# Nanobody variants against DinB

The target was the damage-inducible protein DinB from Alphaproteobacteria.

Target sequence: MISAEYCRLMARYNTWQNASLVTAADGLTNVDRWKDRGAFFQSIAATLNHIYWADALMLQRLKGNERPEETIKHSLTSPSDWDDFKTLRLQRNEEIEEWAARLLDADLNGIVVWYPGDGSTRIEKPKALCAIQLFNHQTHHRGQVHAMLTAAGAEPEPTDLSMLP

Starting nanobody, numbered sequentially rather than by an antibody scheme: QVQLVETGGGSVQAGDSLTLSCAASERIDDFFRLGWYRQVPGKEREPVAALFIVNGKTNYADSVEGRFTISRDNAKNTMYLRMSSLKPEDTAVYYCAALSPLDIDEFFYYWGQGTQVTVSS

The predicted pose of the binder on its target:
Amino acid sequence: MISAEYCRLMARYNTWQNASLVTAADGLTNVDRWKDRGAFFQSIAATLNHIYWADALMLQRLKGNERPEETIKHSLTSPSDWDDFKTLRLQRNEEIEEWAARLLDADLNGIVVWYPGDGSTRIEKPKALCAIQLFNHQTHHRGQVHAMLTAAGAEPEPTDLSMLP
Amino acid sequence: QVQLVETGGGSVQAGDSLTLSCAASERIDDFFRLGWYRQVPGKEREPVAALFIVNGKTNYADSVEGRFTISRDNAKNTMYLRMSSLKPEDTAVYYCAALSPLDIDEFFYYWGQGTQVTVSS
């Protein structure tokens, strides 16, 4: 389905694109970052928070934690401080690259197990699919953030994967 | 399992006020969005009011704006719909609703069983 080299490429792409959006958002006030702009998660900041906590949760699942402490609850409001978010986002980018750097093609042949919601339902999916979803989910929501940023007059970098530095 | 229970419905006359309550079995600030909906028999359920947890923003249907107010009390795990200047066309079954994250991008609406509001002319 995918290779470990695909995961390394996409981890680098994530780092580049997350940095691009963070730089663009850094030029706004915190009021503007939290302003409701009609997106599914309302604001730039809430959507960025969602991506951060979703990454945390999905990465733990990919590492074999069936019941991680990381959660999507409260993700839309936490962190509230922009400097804290920037630090956390940078650290998560590094964690994803480190995970991808250690990955072998054979590691992608397994399964991922987790228990969403109240924990009563067991979900089992191919690990390769869950790795694809980590990157796909980020790109999906970065598209929402990019749209909000450009509507606010900010100028993120180009997004084409083929332009990866 | 999240449960939502409406109270405060009843029969009133046009021009009266009424406050609906919706008690939740879990913390209401764990939801993404809170709302009130209403349904007239033979019609689809329609949104009345919404409250977004992230920034506390409220939205209202055009037909109730300026007359209805959604609010919450986190200490009581309760949301409210304060309805003033009631009109006969406000007659409906009122449902509270909460949008909750189930998994990453997967969300689920929890619904109350509804409470009848009848406004006589």

All structures and binding outcomes here are predictions from modeled interfaces, not measurements.

## Polar contacts of the CDR loops

The first variant, D30E/N55L/L102F/D103A, was predicted to be strongly affinity-reducing against the starting design, which remained the baseline. In CDR3, D103 had formed a salt bridge with target R61 and a hydrogen bond to target W114, neither of which alanine can make. Leucine likewise could not replace the hydrogen bond from N55 to target Q42. The variant could not be placed reliably on the target, so these explanations are inferences.

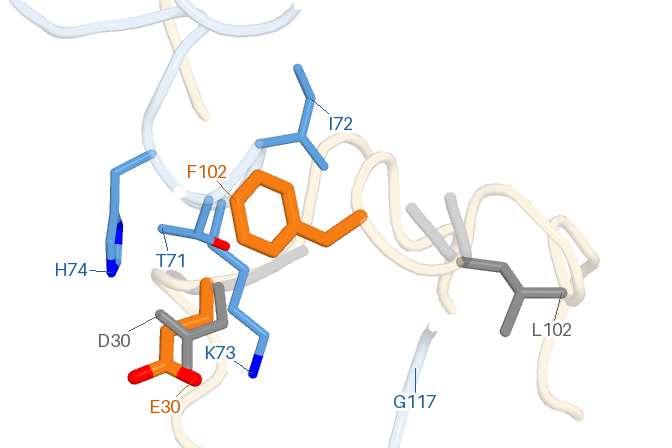
L102F and D30E overlaid on the baseline pose, with old side chains gray, new ones orange and target residues, including H74 and G117, blue. Each close-up shows one of several predicted models, with close polar atoms joined by dashes; the text follows the consensus of the predictions, so the two can differ.

Following D105S/F107G, predicted binding was reduced. In CDR3, D105 had hydrogen-bonded to target H50, H137 and H141, while F107 had rested against target F40 and F41. No dependable pose emerged, but serine is probably too short to span those histidines, and glycine offers the rings no side chain.

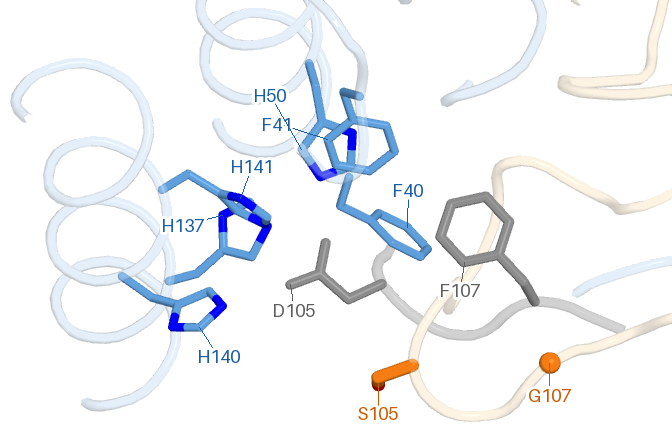
D105S and F107G overlaid on the baseline pose, with target F40, F41, H50, H137 and H141.

In comparison to the baseline, the binder carrying D29N/F32Q/L102W/F107L showed a large predicted loss of affinity. Its placement was uncertain. F32 in CDR1 had lain against target F41 and L76, a nonpolar surface that glutamine probably suits poorly. Tryptophan also added bulk where the backbone of L102 had hydrogen-bonded to that of target G117.

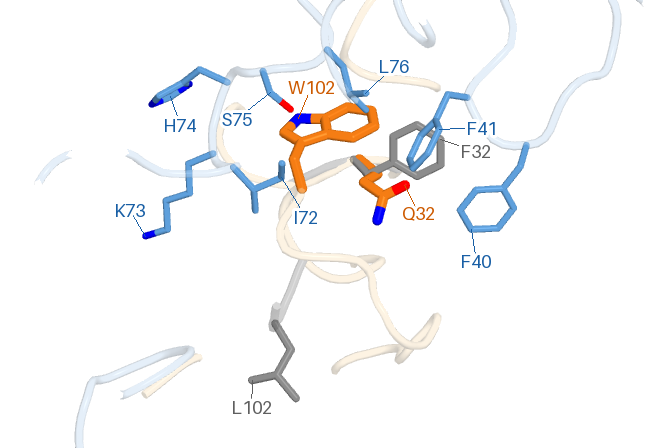
L102W and F32Q overlaid on the baseline pose, with target F40, F41, I72 and L76.

N55E/D103G was annotated as strongly affinity-reducing in the prediction. The model settled on no clear pose. Glycine removed the carboxylate that had paired with target R61, and glutamate in CDR2 may have brought a negative charge too close to target D36.

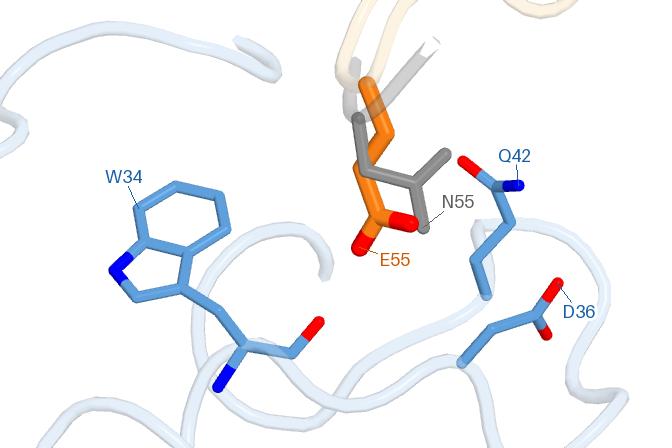
N55E with target W34, D36 and Q42.

Following F31L/K57R/P101G/L102Y, modeled binding fell sharply. F31 had made no lasting contact, and arginine kept the charge with which K57 had paired with target D36. CDR3 was therefore the likelier cause, although no trustworthy pose was available to check. Glycine replaced the rigid proline that had touched target I72, and tyrosine put a large ring beside target G117.

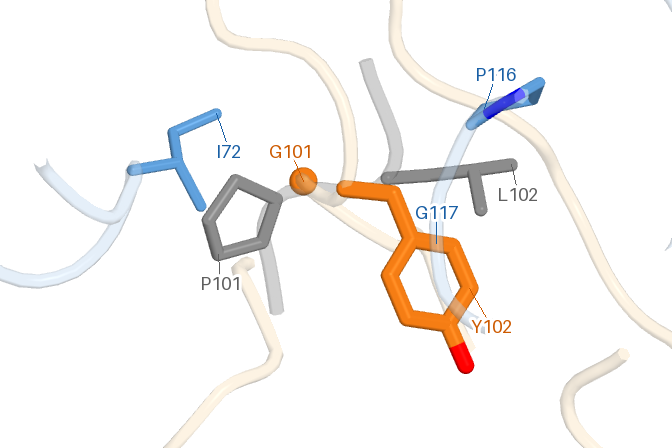
L102Y and P101G with target I72, P116 and G117.

Relative to the baseline, D30E/F32N/D105R/F107L showed a large loss of predicted affinity. The binding position was unresolved. D105R put a long, positive side chain where a compact acid had engaged the target's histidines, and F32N offered a polar amide to target F41 and L76. Either could have contributed.

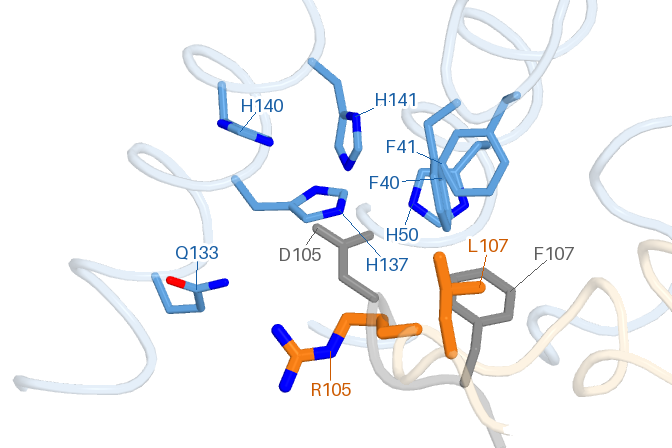
D105R and F107L overlaid on the baseline pose, with target F40, F41, H50, H137 and H141.

## Nonpolar surfaces and the CDR2 edge

The predicted annotation for V54L/P101I/I104L/F107L was affinity-neutral, and the baseline stayed. I101 reached target F41 and L76 as well as I72, while L54 traded target W34 for Q42. L104 kept target A54 and M58 but lost L57 and H137, and L107 kept only target F40. The salt bridge from K57 to target D36 also disappeared. These gains and losses seem to have canceled out.

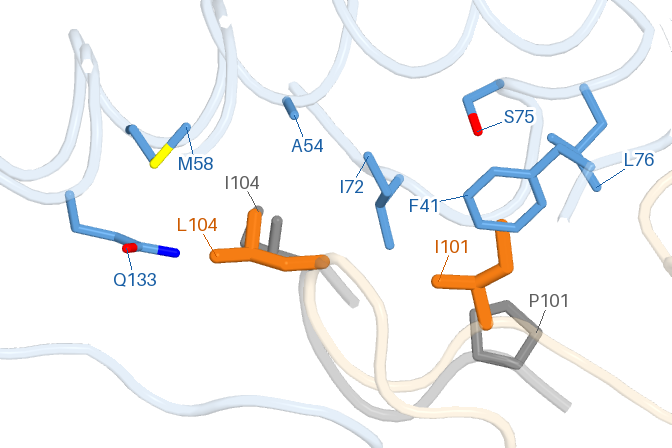
I104L and P101I with target F41, A54, M58, I72 and L76.

Following R33W/N55S/L102Y/F107R, predicted binding was greatly reduced, and the pose could not be established. R33 had made no persistent contact. F107R brought a charge to the rings of target F40 and F41, and position 102 again carried an aromatic side chain, both plausible liabilities.

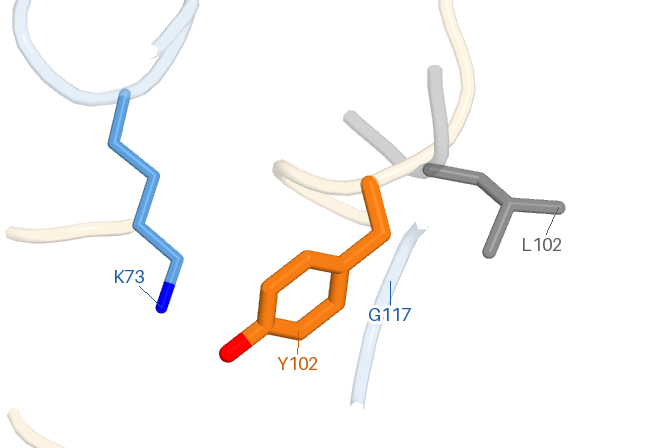
L102Y overlaid on the baseline pose, with target K73 and G117.

Compared with the baseline, the binder carrying F52W/N55S/L102V/I104L showed a gain in predicted affinity and became the new baseline. S55 hydrogen-bonded to both target D36 and Q42, whereas asparagine had bonded only to Q42. V102 kept the backbone bond to target G117 and also fitted snugly against it. W52 still lay against target Q42, and L104 touched target A54, M58 and H137 but not L57. The compact residues at 55 and 102 may explain the gain, though neither was tested alone.

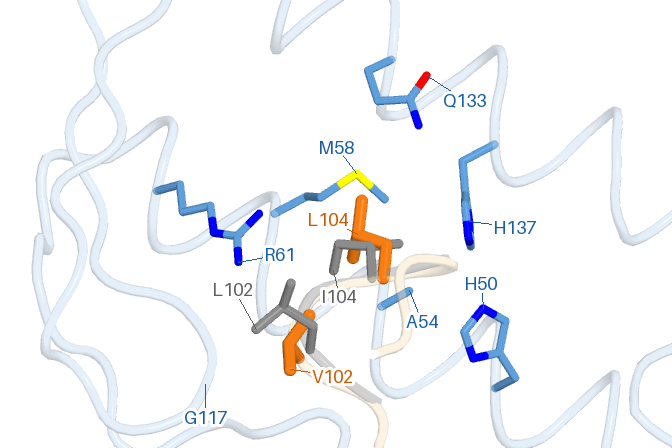
I104L and L102V with target A54, M58, G117 and H137.

P101Y/V102L/D103N/L104V was predicted to be strongly affinity-reducing. No convincing complex was obtained. Asparagine resembles aspartate in shape but lacks the charge for a salt bridge with target R61. Tyrosine may also have crowded target I72, and valine may have fallen short of target A54 and M58.

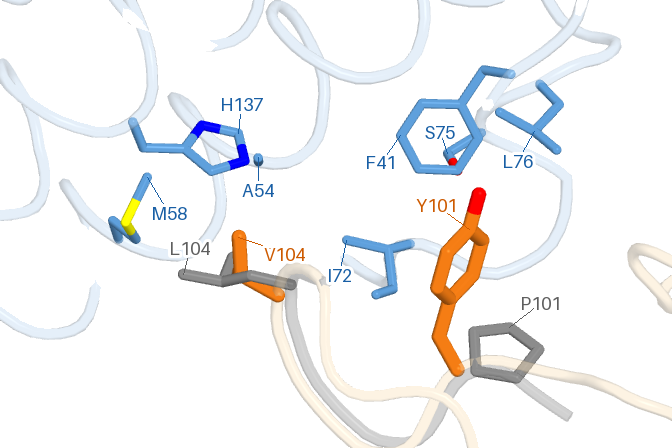
L104V and P101Y with target F41, A54, M58 and I72.

## Charged positions near target D36 and K73

Following K57R/S100E, predicted binding was enhanced, and both changes were carried forward. K57 had only grazed target D36 in the baseline, whereas R57 lay against it and formed a salt bridge. E100 in CDR3 paired with target K73, where serine had made no lasting contact. Elsewhere, D30 settled closer to target H74 and V54 to target T77. Complementary charges probably drove the gain, but their separate shares are unknown.

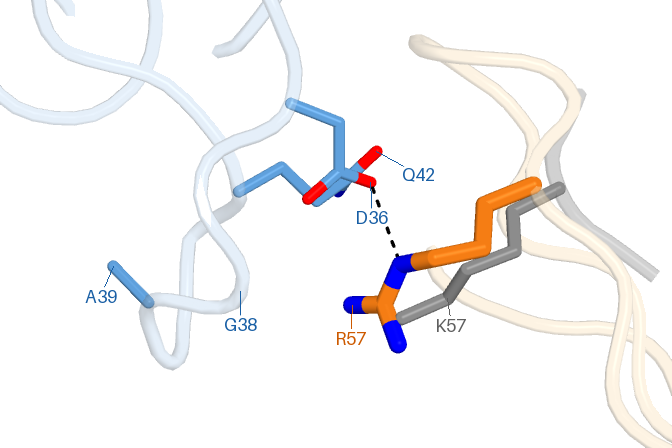
K57R with target D36, G38, A39 and Q42.

In comparison to the baseline, E26D/D30A/R57P/D103T showed a large loss of affinity in the model. The nanobody adopted a different pose. In CDR1, E26 and D30 had both formed salt bridges with target K73, but D26 and A30 contacted target H74 and no longer K73. P57 lost target D36, and T103 touched target H137 instead of R61, W114 and P116. Losing these charge pairs together probably unseated the binder.

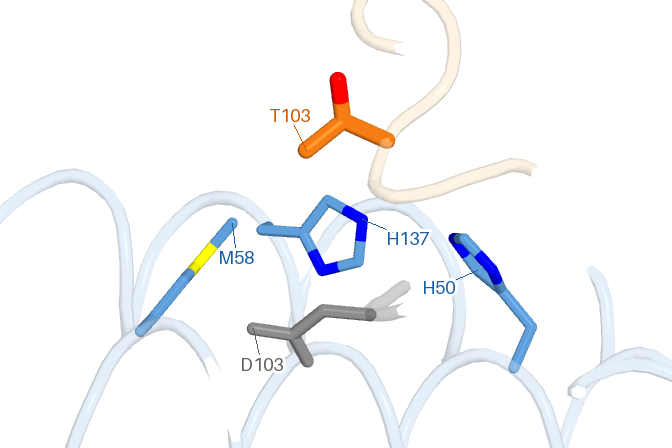
D103T with the baseline binder overlaid on the variant's pose, showing target H50, M58 and H137.

## The patch around target F41 and L76

The predicted annotation for F32Y/D103Y was strongly affinity-reducing. F32 had nestled against target F40, F41 and L76, where an added hydroxyl may fit poorly. However, D103Y also removed the charged partner of target R61. With the pose undetermined, the two effects could not be separated.

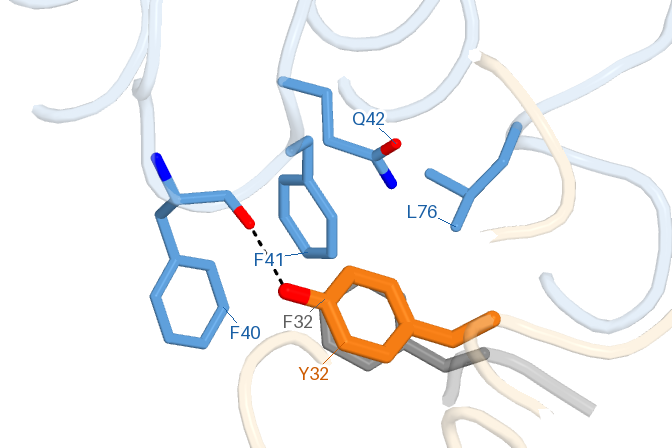
F32Y with target F40, F41, Q42 and L76.

Following R33K/V54L/P101I/F107L, modeled binding was enhanced, and this variant became the baseline. P101 had only brushed target I72 and K73, whereas I101 lay against target F41, I72 and L76. It thus covered the residues given up by L54 (target L76) and L107 (target F41). E100 also sat closer to target K73, while K33 made no lasting contact.

Three of these changes had appeared in the earlier neutral variant. This time L54 kept target W34 and the salt bridge to target D36 survived, so their value probably depended on the surrounding residues.

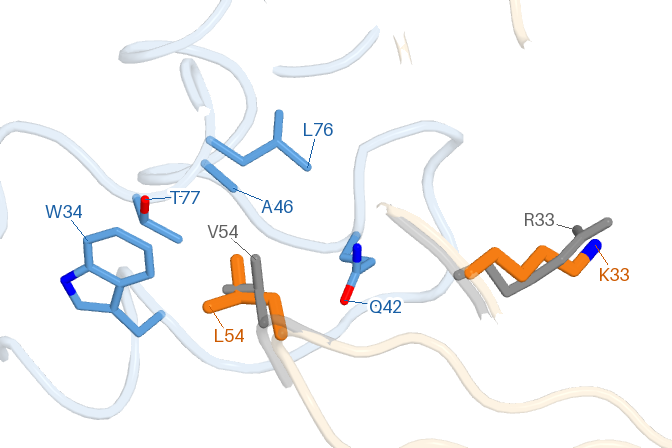
V54L and R33K with target W34, Q42, L76 and T77.

Compared with the baseline, the binder carrying D29E/I53V/L99A/I101L showed essentially no change in predicted affinity and was not adopted. Positions 29, 53 and 99 had no persistent target contact before or after. L101 kept target F41 and I72 but lost L76, E100 fitted less closely against target K73, and F32 gained target F40. These small shifts apparently balanced.

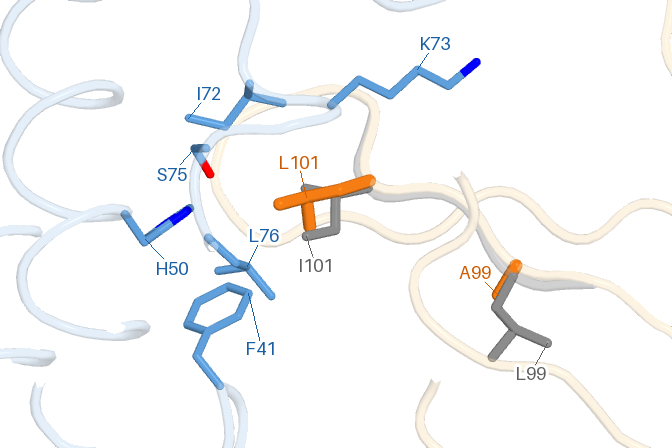
I101L and L99A with target F41, I72, K73 and L76.

## The resulting interface

The best design combined F52W/N55S/L102V/I104L, K57R/S100E and R33K/V54L/P101I/F107L. Its interface was modeled with confidence, and its predicted binding was far better than that of the starting nanobody.

Best design: QVQLVETGGGSVQAGDSLTLSCAASERIDDFFKLGWYRQVPGKEREPVAALWILSGRTNYADSVEGRFTISRDNAKNTMYLRMSSLKPEDTAVYYCAALEIVDLDELFYYWGQGTQVTVSS

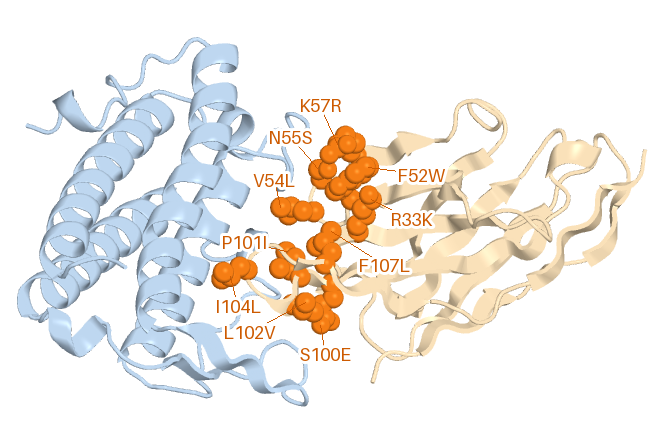
The whole final complex, with the target pale blue, the binder pale orange and side chains that differ from the start as orange spheres.

## What the target wants

The predictions favored aspartates at two central CDR3 positions: D103 for target R61 and W114, and D105 for target H50, H137 and H141. Every variant replacing either fared worse, although always alongside other changes. Further charge pairs were favored between binder R57 and target D36, and between binder E26 and E100 and target K73.

Nonpolar side chains suited the hydrophobic surfaces. Binder F32 and I101 covered target F41 and L76, L104 met target A54 and M58, L54 met target W34, and L107 met target F40. Leucine was also tolerated at 101, as was isoleucine at 104. Compact residues were favored at binder positions 55 and 102: serine for hydrogen bonds to target D36 and Q42, and valine beside target G117.

The predictions argued against losing either central aspartate, and against aromatic residues at 102, polar groups at 32, and glycine or arginine at 107. Because no change was tested alone, these are patterns across combinations rather than rules for single residues.